Interviewer: What surface does this 65-residue minibinder cover?

Designer: It lies across strands and adjoining loops of 1,4-dihydroxy-2-naphthoyl-CoA hydrolase from Burkholderiales, where arginines stand among smaller side chains. All structures and outcomes here are computed rather than measured, so real binding may differ.

Interviewer: The target sequence is: MRDMKTPSSPPGAEIGFAWPIRVYYEDTDAGGIVFYANYLKFFERARTEWLRACGIEQGRLARETGTLFIVSSTALDYRSPARLDDLLTIVSRIERLGRASVDFAQEAWRDGTLLATGTIRVGCVDAAALRPTAIAPAVLAALRRGPPDTRPNNGAGNTGTGVSTAGI

The starting binder is: SQEELLMEFWRLINELAAVPTPEQKADYYELDEMLDEVLDIENEDPEKAREIIEKGLEMVRKALQ

Here is the predicted structure of the unmutated complex.
Amino acid sequence: MRDMKTPSSPPGAEIGFAWPIRVYYEDTDAGGIVFYANYLKFFERARTEWLRACGIEQGRLARETGTLFIVSSTALDYRSPARLDDLLTIVSRIERLGRASVDFAQEAWRDGTLLATGTIRVGCVDAAALRPTAIAPAVLAALRRGPPDTRPNNGAGNTGTGVSTAGI
Amino acid sequence: SQEELLMEFWRLINELAAVPTPEQKADYYELDEMLDEVLDIENEDPEKAREIIEKGLEMVRKALQ
């Protein structure tokens, strides 16, 4: 019998959203090791690209709704260094989706090695007062559905089998 | 004011979420649900919203001790 404490989650949430990050010289200290704070930038890029893959551009959303997303808290754990020219995979999933907040769990991987993990709370606020406000319904629906398939195209063309992009 | 209480409640929830113990994490999730309820009802039932905020403030302050 499975552990009763294992949380149940929507099918898409278990897969997570994957986003590649190449470590550039600007991301490192003089010794070629990623400066630890830059993982926050890698995680932010991954969250932004998740929303973009769902058709949501945050600048446009802010103009249309008067709301914006802000990071209200973060906690990171660093396990192993990343180096110049490493190709990282940032895996993002939602731990909790509320009406005015989203808790992300994010990980940085190099191949099969876990380099860092983080939990990030993102709040939705009214832009003028920075007051908590409801996440726009379209955004909430998109986050509930989970990320679209991000597997790369194998170069067989855009009209290929069932692994083609959803775009036309 | 109720607005000031709401903003303090939200600020303290965010503080609790930063590095919660496992026990505080359960409190944090419950408090966040209370905030969601406040946002749902505050315009239609402001007195109930205030009651929820005041209860939540007591809970989050205790959880942060």

In the binder's first helix, N14 hydrogen-bonds to target S72 and R121. Does N14->D gain or lose affinity?

Designer: It loses a great deal of predicted affinity. Aspartate keeps the S72 bond and forms a salt bridge with R121, but the cost of partly burying a charge may outweigh that pairing.

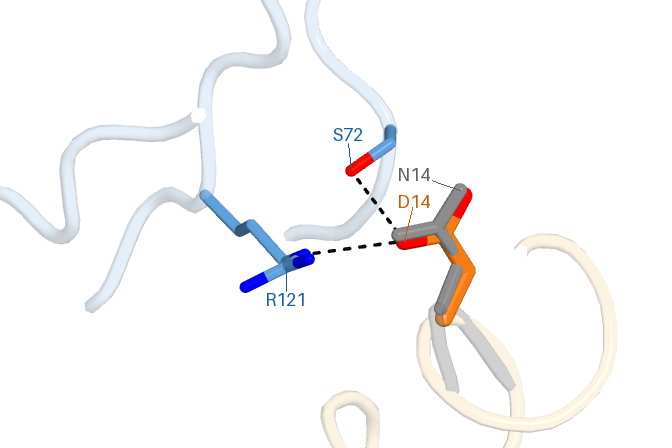
N14->D beside target S72 and R121, with the old side chain gray, the new one orange and target residues blue. Here and below, any dashes link polar atoms that lie close in one sampled model; only those that persist from model to model count as bonds in the text.

Interviewer: Binder L6 only grazes target R131. Does L6->F bind more or less avidly?

Designer: More avidly, by prediction. The ring rests against target R131 and P132, probably filling space that leucine leaves open. This design becomes the reference, the best so far, on which further mutations are made.

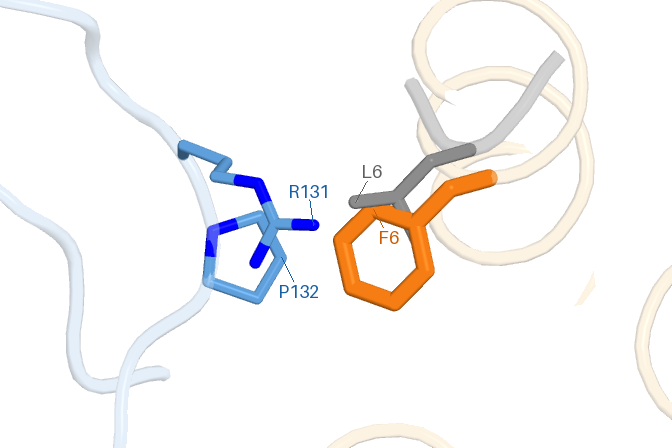
L6->F with target R131 and P132.

Interviewer: In the binder's second helix, D32 forms salt bridges with target R96 and R121 and a hydrogen bond with S101. How does D32->N rank?

Designer: Above the reference in the predictions, so it is carried forward. Asparagine still lies against R96 and hydrogen-bonds to R121, without the bridges or the S101 bond. A neutral amide may be easier to bury here.

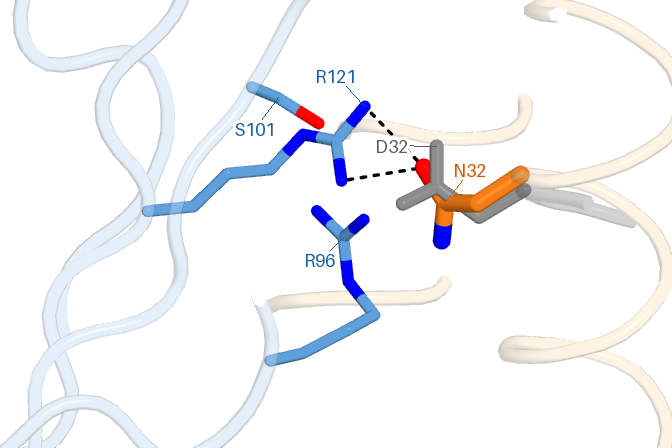
D32->N with target R96, S101 and R121.

Interviewer: Binder D40 pairs with the charge of target R99. Does D40->N gain or lose affinity?

Designer: Neither; computed affinity is about the same, and D40 stays. Asparagine hardly reaches R99, suggesting that this salt bridge contributes little.

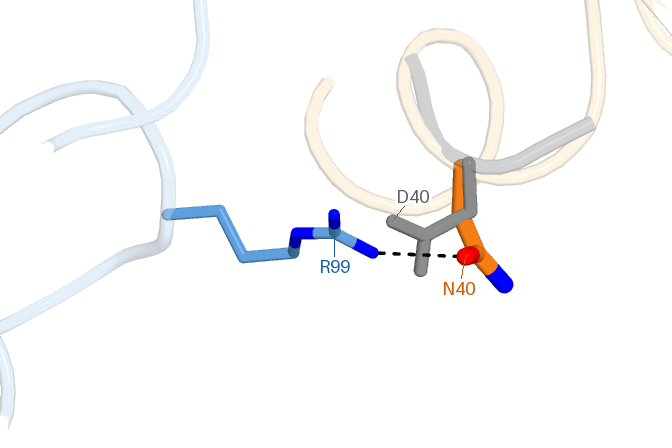
D40->N with target R99.

Interviewer: Binder D36 rests on target R99 and hydrogen-bonds to its backbone. Is binding tighter or weaker with D36->E?

Designer: About equal, as modelled, so the reference stands. Glutamate keeps the backbone bond, adding a salt bridge to R99 and contact with target G98. Either acid seems able to serve.

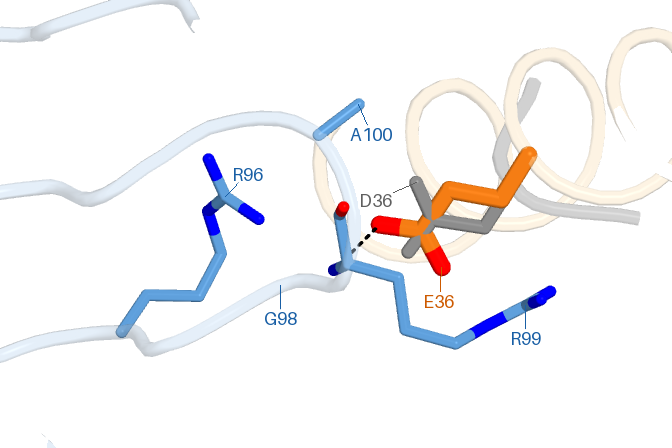
D36->E with target R96, G98, R99 and A100.

Interviewer: Binder Y29 leans on target R96. Where does Y29->D rank?

Designer: Level with the reference in predicted binding, and it is not kept. Aspartate scarcely meets R96, while binder Y28 gains contact with target R121. The ring at 29 appears dispensable.

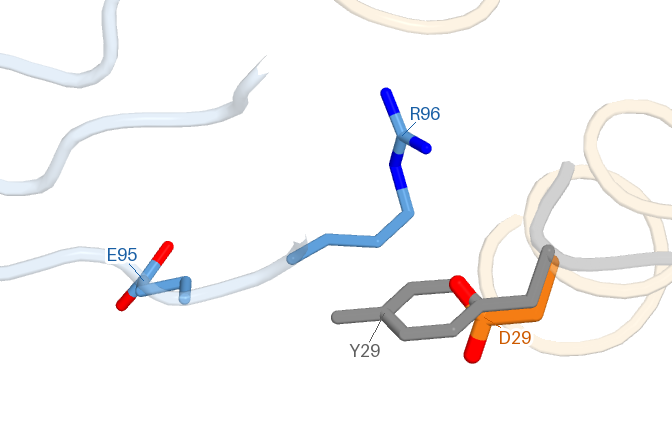
Y29->D with target E95 and R96.

Interviewer: Binder Y28 hydrogen-bonds to target D103 and R121. What does Y28->W do to affinity?

Designer: Predicted affinity falls sharply. Tryptophan lies against target R96 and D103 but makes neither hydrogen bond. Tyrosine's hydroxyl, which can both donate and accept, probably suits this acid and arginine pair.

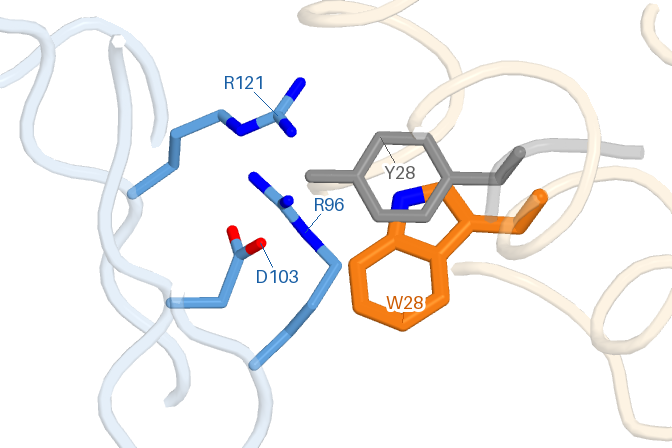
Y28->W with target R96, D103 and R121.

Interviewer: Binder I13 just brushes target R121. Does I13->Y bind more or less avidly?

Designer: Far less avidly, the prediction says. Its backbone hydrogen-bonds to R121, but binder N14 loses its bond to that arginine and binder Y28 loses target D103. The larger residue may unsettle this polar network.

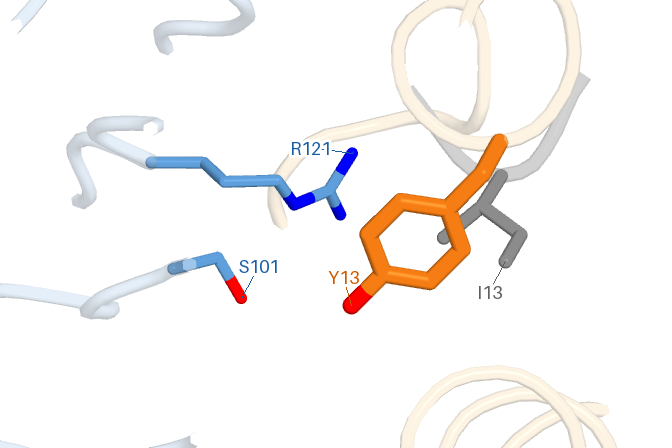
I13->Y with target S101 and R121.

Interviewer: Binder Y28 bonds to target D103 and R121, while binder D40 and E42 pair with target R99 and R131. How do Y28->K, D40->K and E42->Q rank together?

Designer: Far below the reference, with no reliable predicted placement from which to read contacts. Added positive charge plausibly repels this arginine-rich surface, though no single mutation can be blamed.

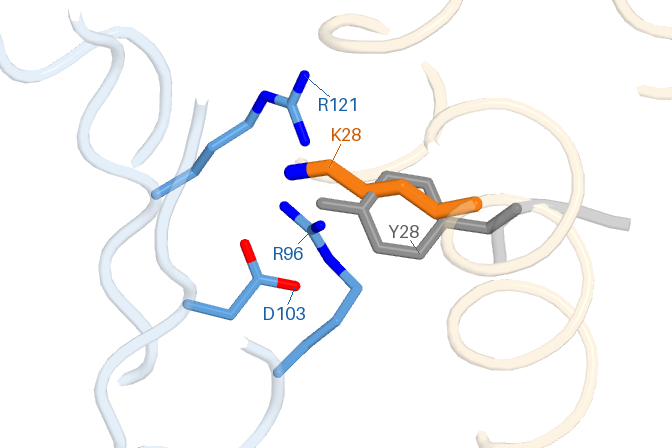
Y28->K, overlaid on the earlier design's pose, with target R96, D103 and R121.

Interviewer: Back to binder N14 and its bonds to target S72 and R121. Does N14->I gain or lose affinity?

Designer: Expected affinity is essentially unchanged, and N14 stays. Isoleucine nestles against both residues without hydrogen bonds. Packing apparently substitutes for them, which points to charge as aspartate's problem here.

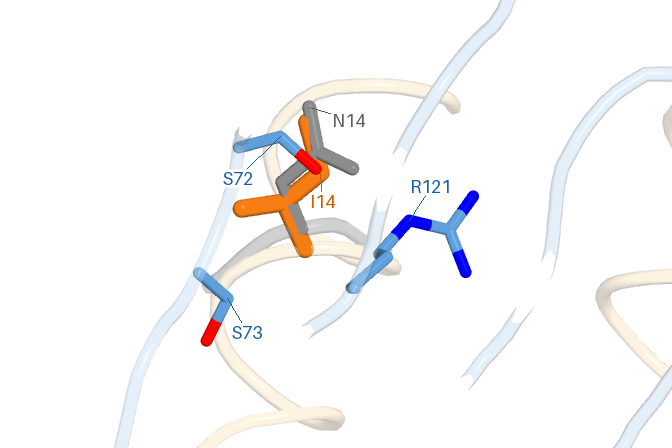
N14->I with target S72, S73 and R121.

Interviewer: Binder D36 holds the backbone of target R99. Is D36->V more or less avid?

Designer: Much less, by prediction, and the binder finds no convincing position. Valine's side chain cannot accept the hydrogen bond that both acids make, which may explain the loss.

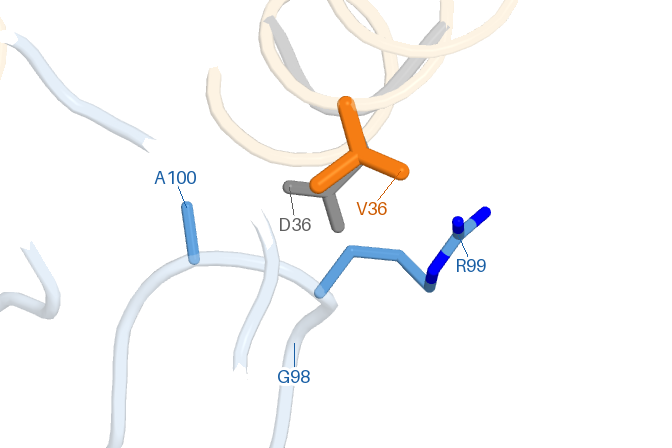
D36->V, overlaid on the earlier design's pose, with target G98, R99 and A100.

Interviewer: How does D40->E rank, lengthening the acid that pairs with target R99?

Designer: Level with the reference, as computed, so it is not adopted. Glutamate only skims R99, again suggesting that the bridge is optional.

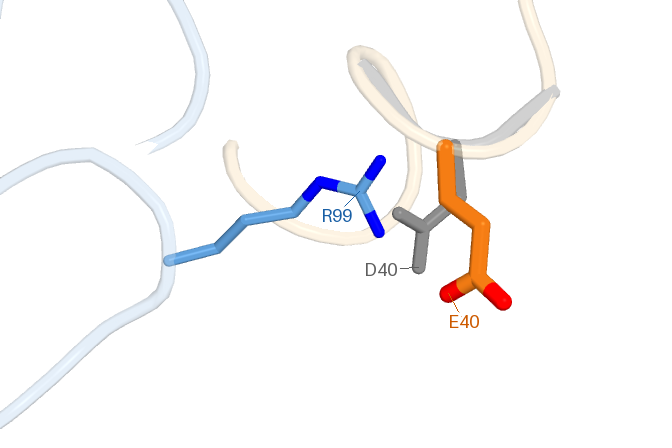
D40->E with target R99.

Interviewer: Binder M7 touches target R131 and P132, binder N32 meets target R96 and R121, and binder D36 holds target R99. Do M7->G, N32->Y and D36->W together gain or lose affinity?

Designer: They lose predicted affinity, and the binder sits differently. Glycine barely reaches R131, and tyrosine meets P132 and the backbone of target L130. Tryptophan covers a patch including target I70, A100 and V125. These contacts belong to another arrangement and apparently do not repay what is lost.

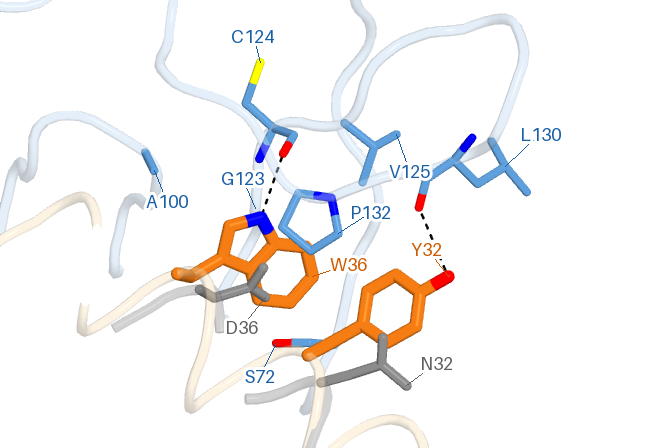
D36->W and N32->Y, with the old binder overlaid on the new pose, near target A100, V125, L130 and P132.

Interviewer: Binder A18, in a loop, grazes target S73 and A75. Binder E33 has no steady partner, and binder L35 brushes target A100. Is binding tighter or weaker with A18->P, E33->D and L35->F?

Designer: Tighter, as modelled, and all three enter the reference. Proline sits on target S73, T74, A75 and T119, phenylalanine reaches target P132, and aspartate has no lasting contact. The backbone of binder A17 also bonds to S73. A stiffer loop and fuller packing may both help, but their shares cannot be separated.

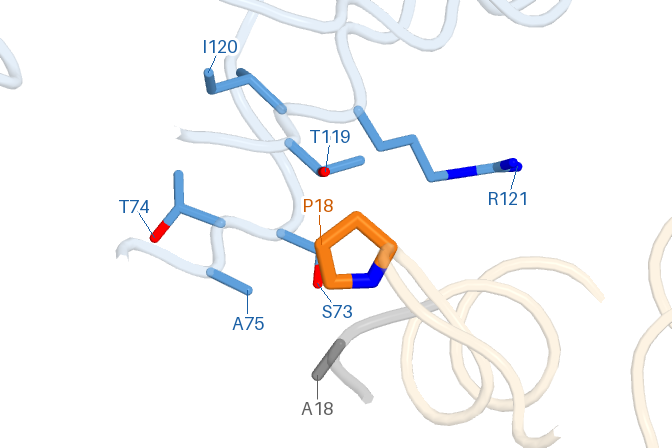
A18->P with target S73, T74, A75 and T119.

Interviewer: Binder N32 lies against target R96 and bonds to R121. Where does N32->G rank?

Designer: Below the reference in predicted binding. Glycine's backbone bonds to R96, and binder D33 and D36 form salt bridges with it. These seemingly cannot replace the amide's packing and its R121 bond.

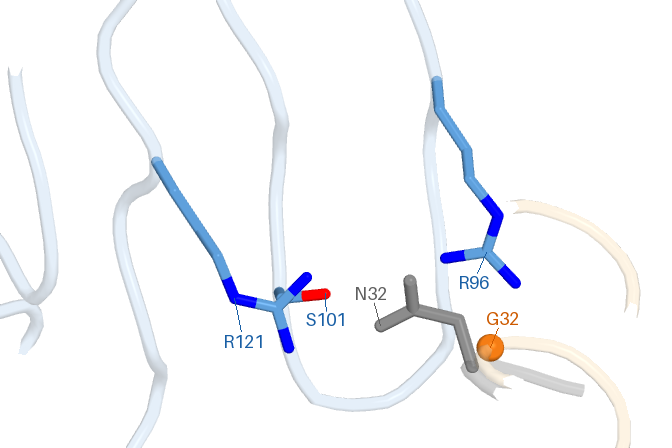
N32->G with target R96, S101 and R121.

Interviewer: Y28->F, N32->L and D40->A replace side chains that bond to target D103, R121 and R99. Is affinity gained or lost?

Designer: Lost, according to the prediction. Phenylalanine has no steady contact, leucine lies against target R96 and R121, and alanine touches R99. Losing the hydroxyl at 28 is a plausible cause, consistent with the tryptophan result, but this design does not isolate it.

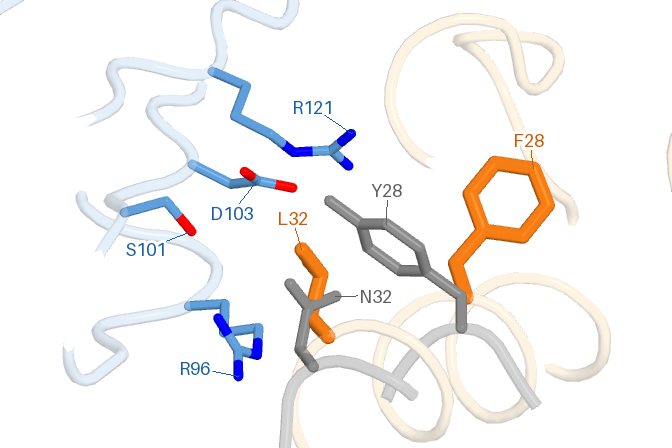
N32->L and Y28->F with target R96, S101, D103 and R121.

Interviewer: Binder A17 touches target R121, and its backbone bonds to target S73. Does A17->L bind more or less avidly?

Designer: Less avidly, as computed. Leucine contacts target S73, T119 and R121, but the backbone bond disappears and binder P18 loses much of its packing. The extra bulk probably lifts the loop from its seat.

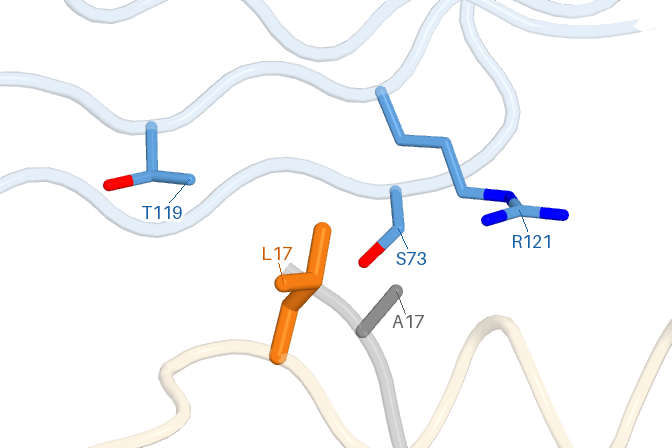
A17->L with target S73, T119 and R121.

Interviewer: Binder P18 covers target S73 to A75 and T119. Binder Y29 and N32 touch target R96, with N32 also bonding to target R121. How do P18->Y, Y29->E and N32->D rank?

Designer: Far below the reference in the predictions. Tyrosine keeps only A75, glutamate contacts R96, and aspartate regains its salt bridges. Poorer loop packing may add to the cost of a charge at 32, already disfavored on its own.

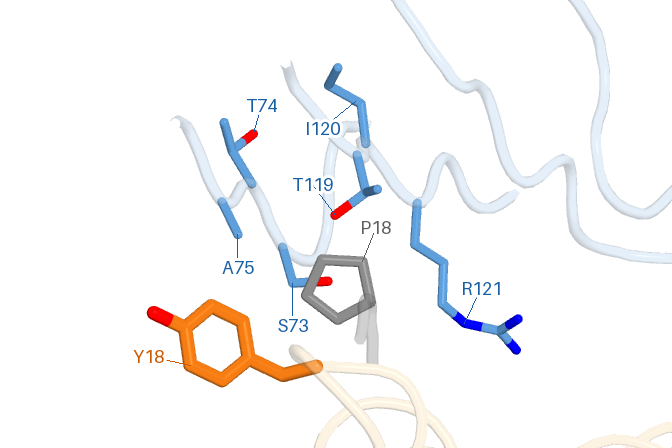
P18->Y with target S73, T74, A75 and T119.

Interviewer: Which design is best overall?

Designer: The one carrying L6->F, A18->P, D32->N, E33->D and L35->F. It is predicted to bind far better than the start, with a confidently modelled interface.

Its sequence is: SQEELFMEFWRLINELAPVPTPEQKADYYELNDMFDEVLDIENEDPEKAREIIEKGLEMVRKALQ

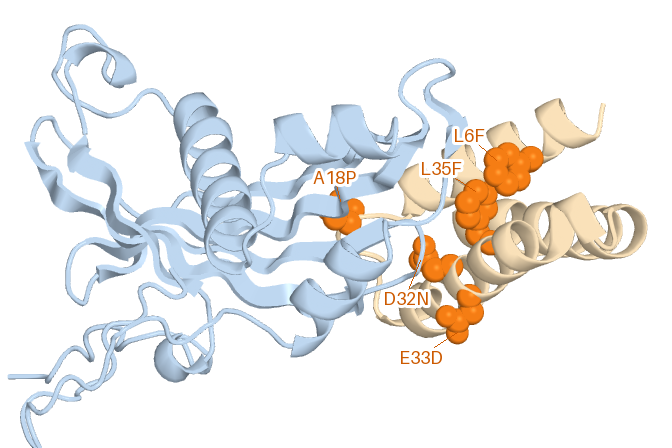
The final complex, with the target pale blue, the binder pale orange and side chains that differ from the start as orange spheres.

Interviewer: What does this target want from a binder?

Designer: The predictions favor aromatic packing around target P132, supplied by binder F6, W10 and F35, though only F6 is assessed alone. They favor a close-fitting binder loop, with a small residue at 17 and probably proline at 18. The binder's polar anchors appear to be tyrosine at 28 for target D103 and R121, neutral asparagine at 32, and either acid at 36 for the backbone of target R99. Binder position 14 accepts asparagine or isoleucine, while 29 and 40 tolerate the single changes tried.

The predictions disfavor added bulk at binder positions 13 and 17, tryptophan at 28, valine at 36 and, tentatively, added positive charge. They also disfavor aspartate at 14 and 32: even on this arginine-rich surface, a neutral side chain can outrank one that forms a salt bridge.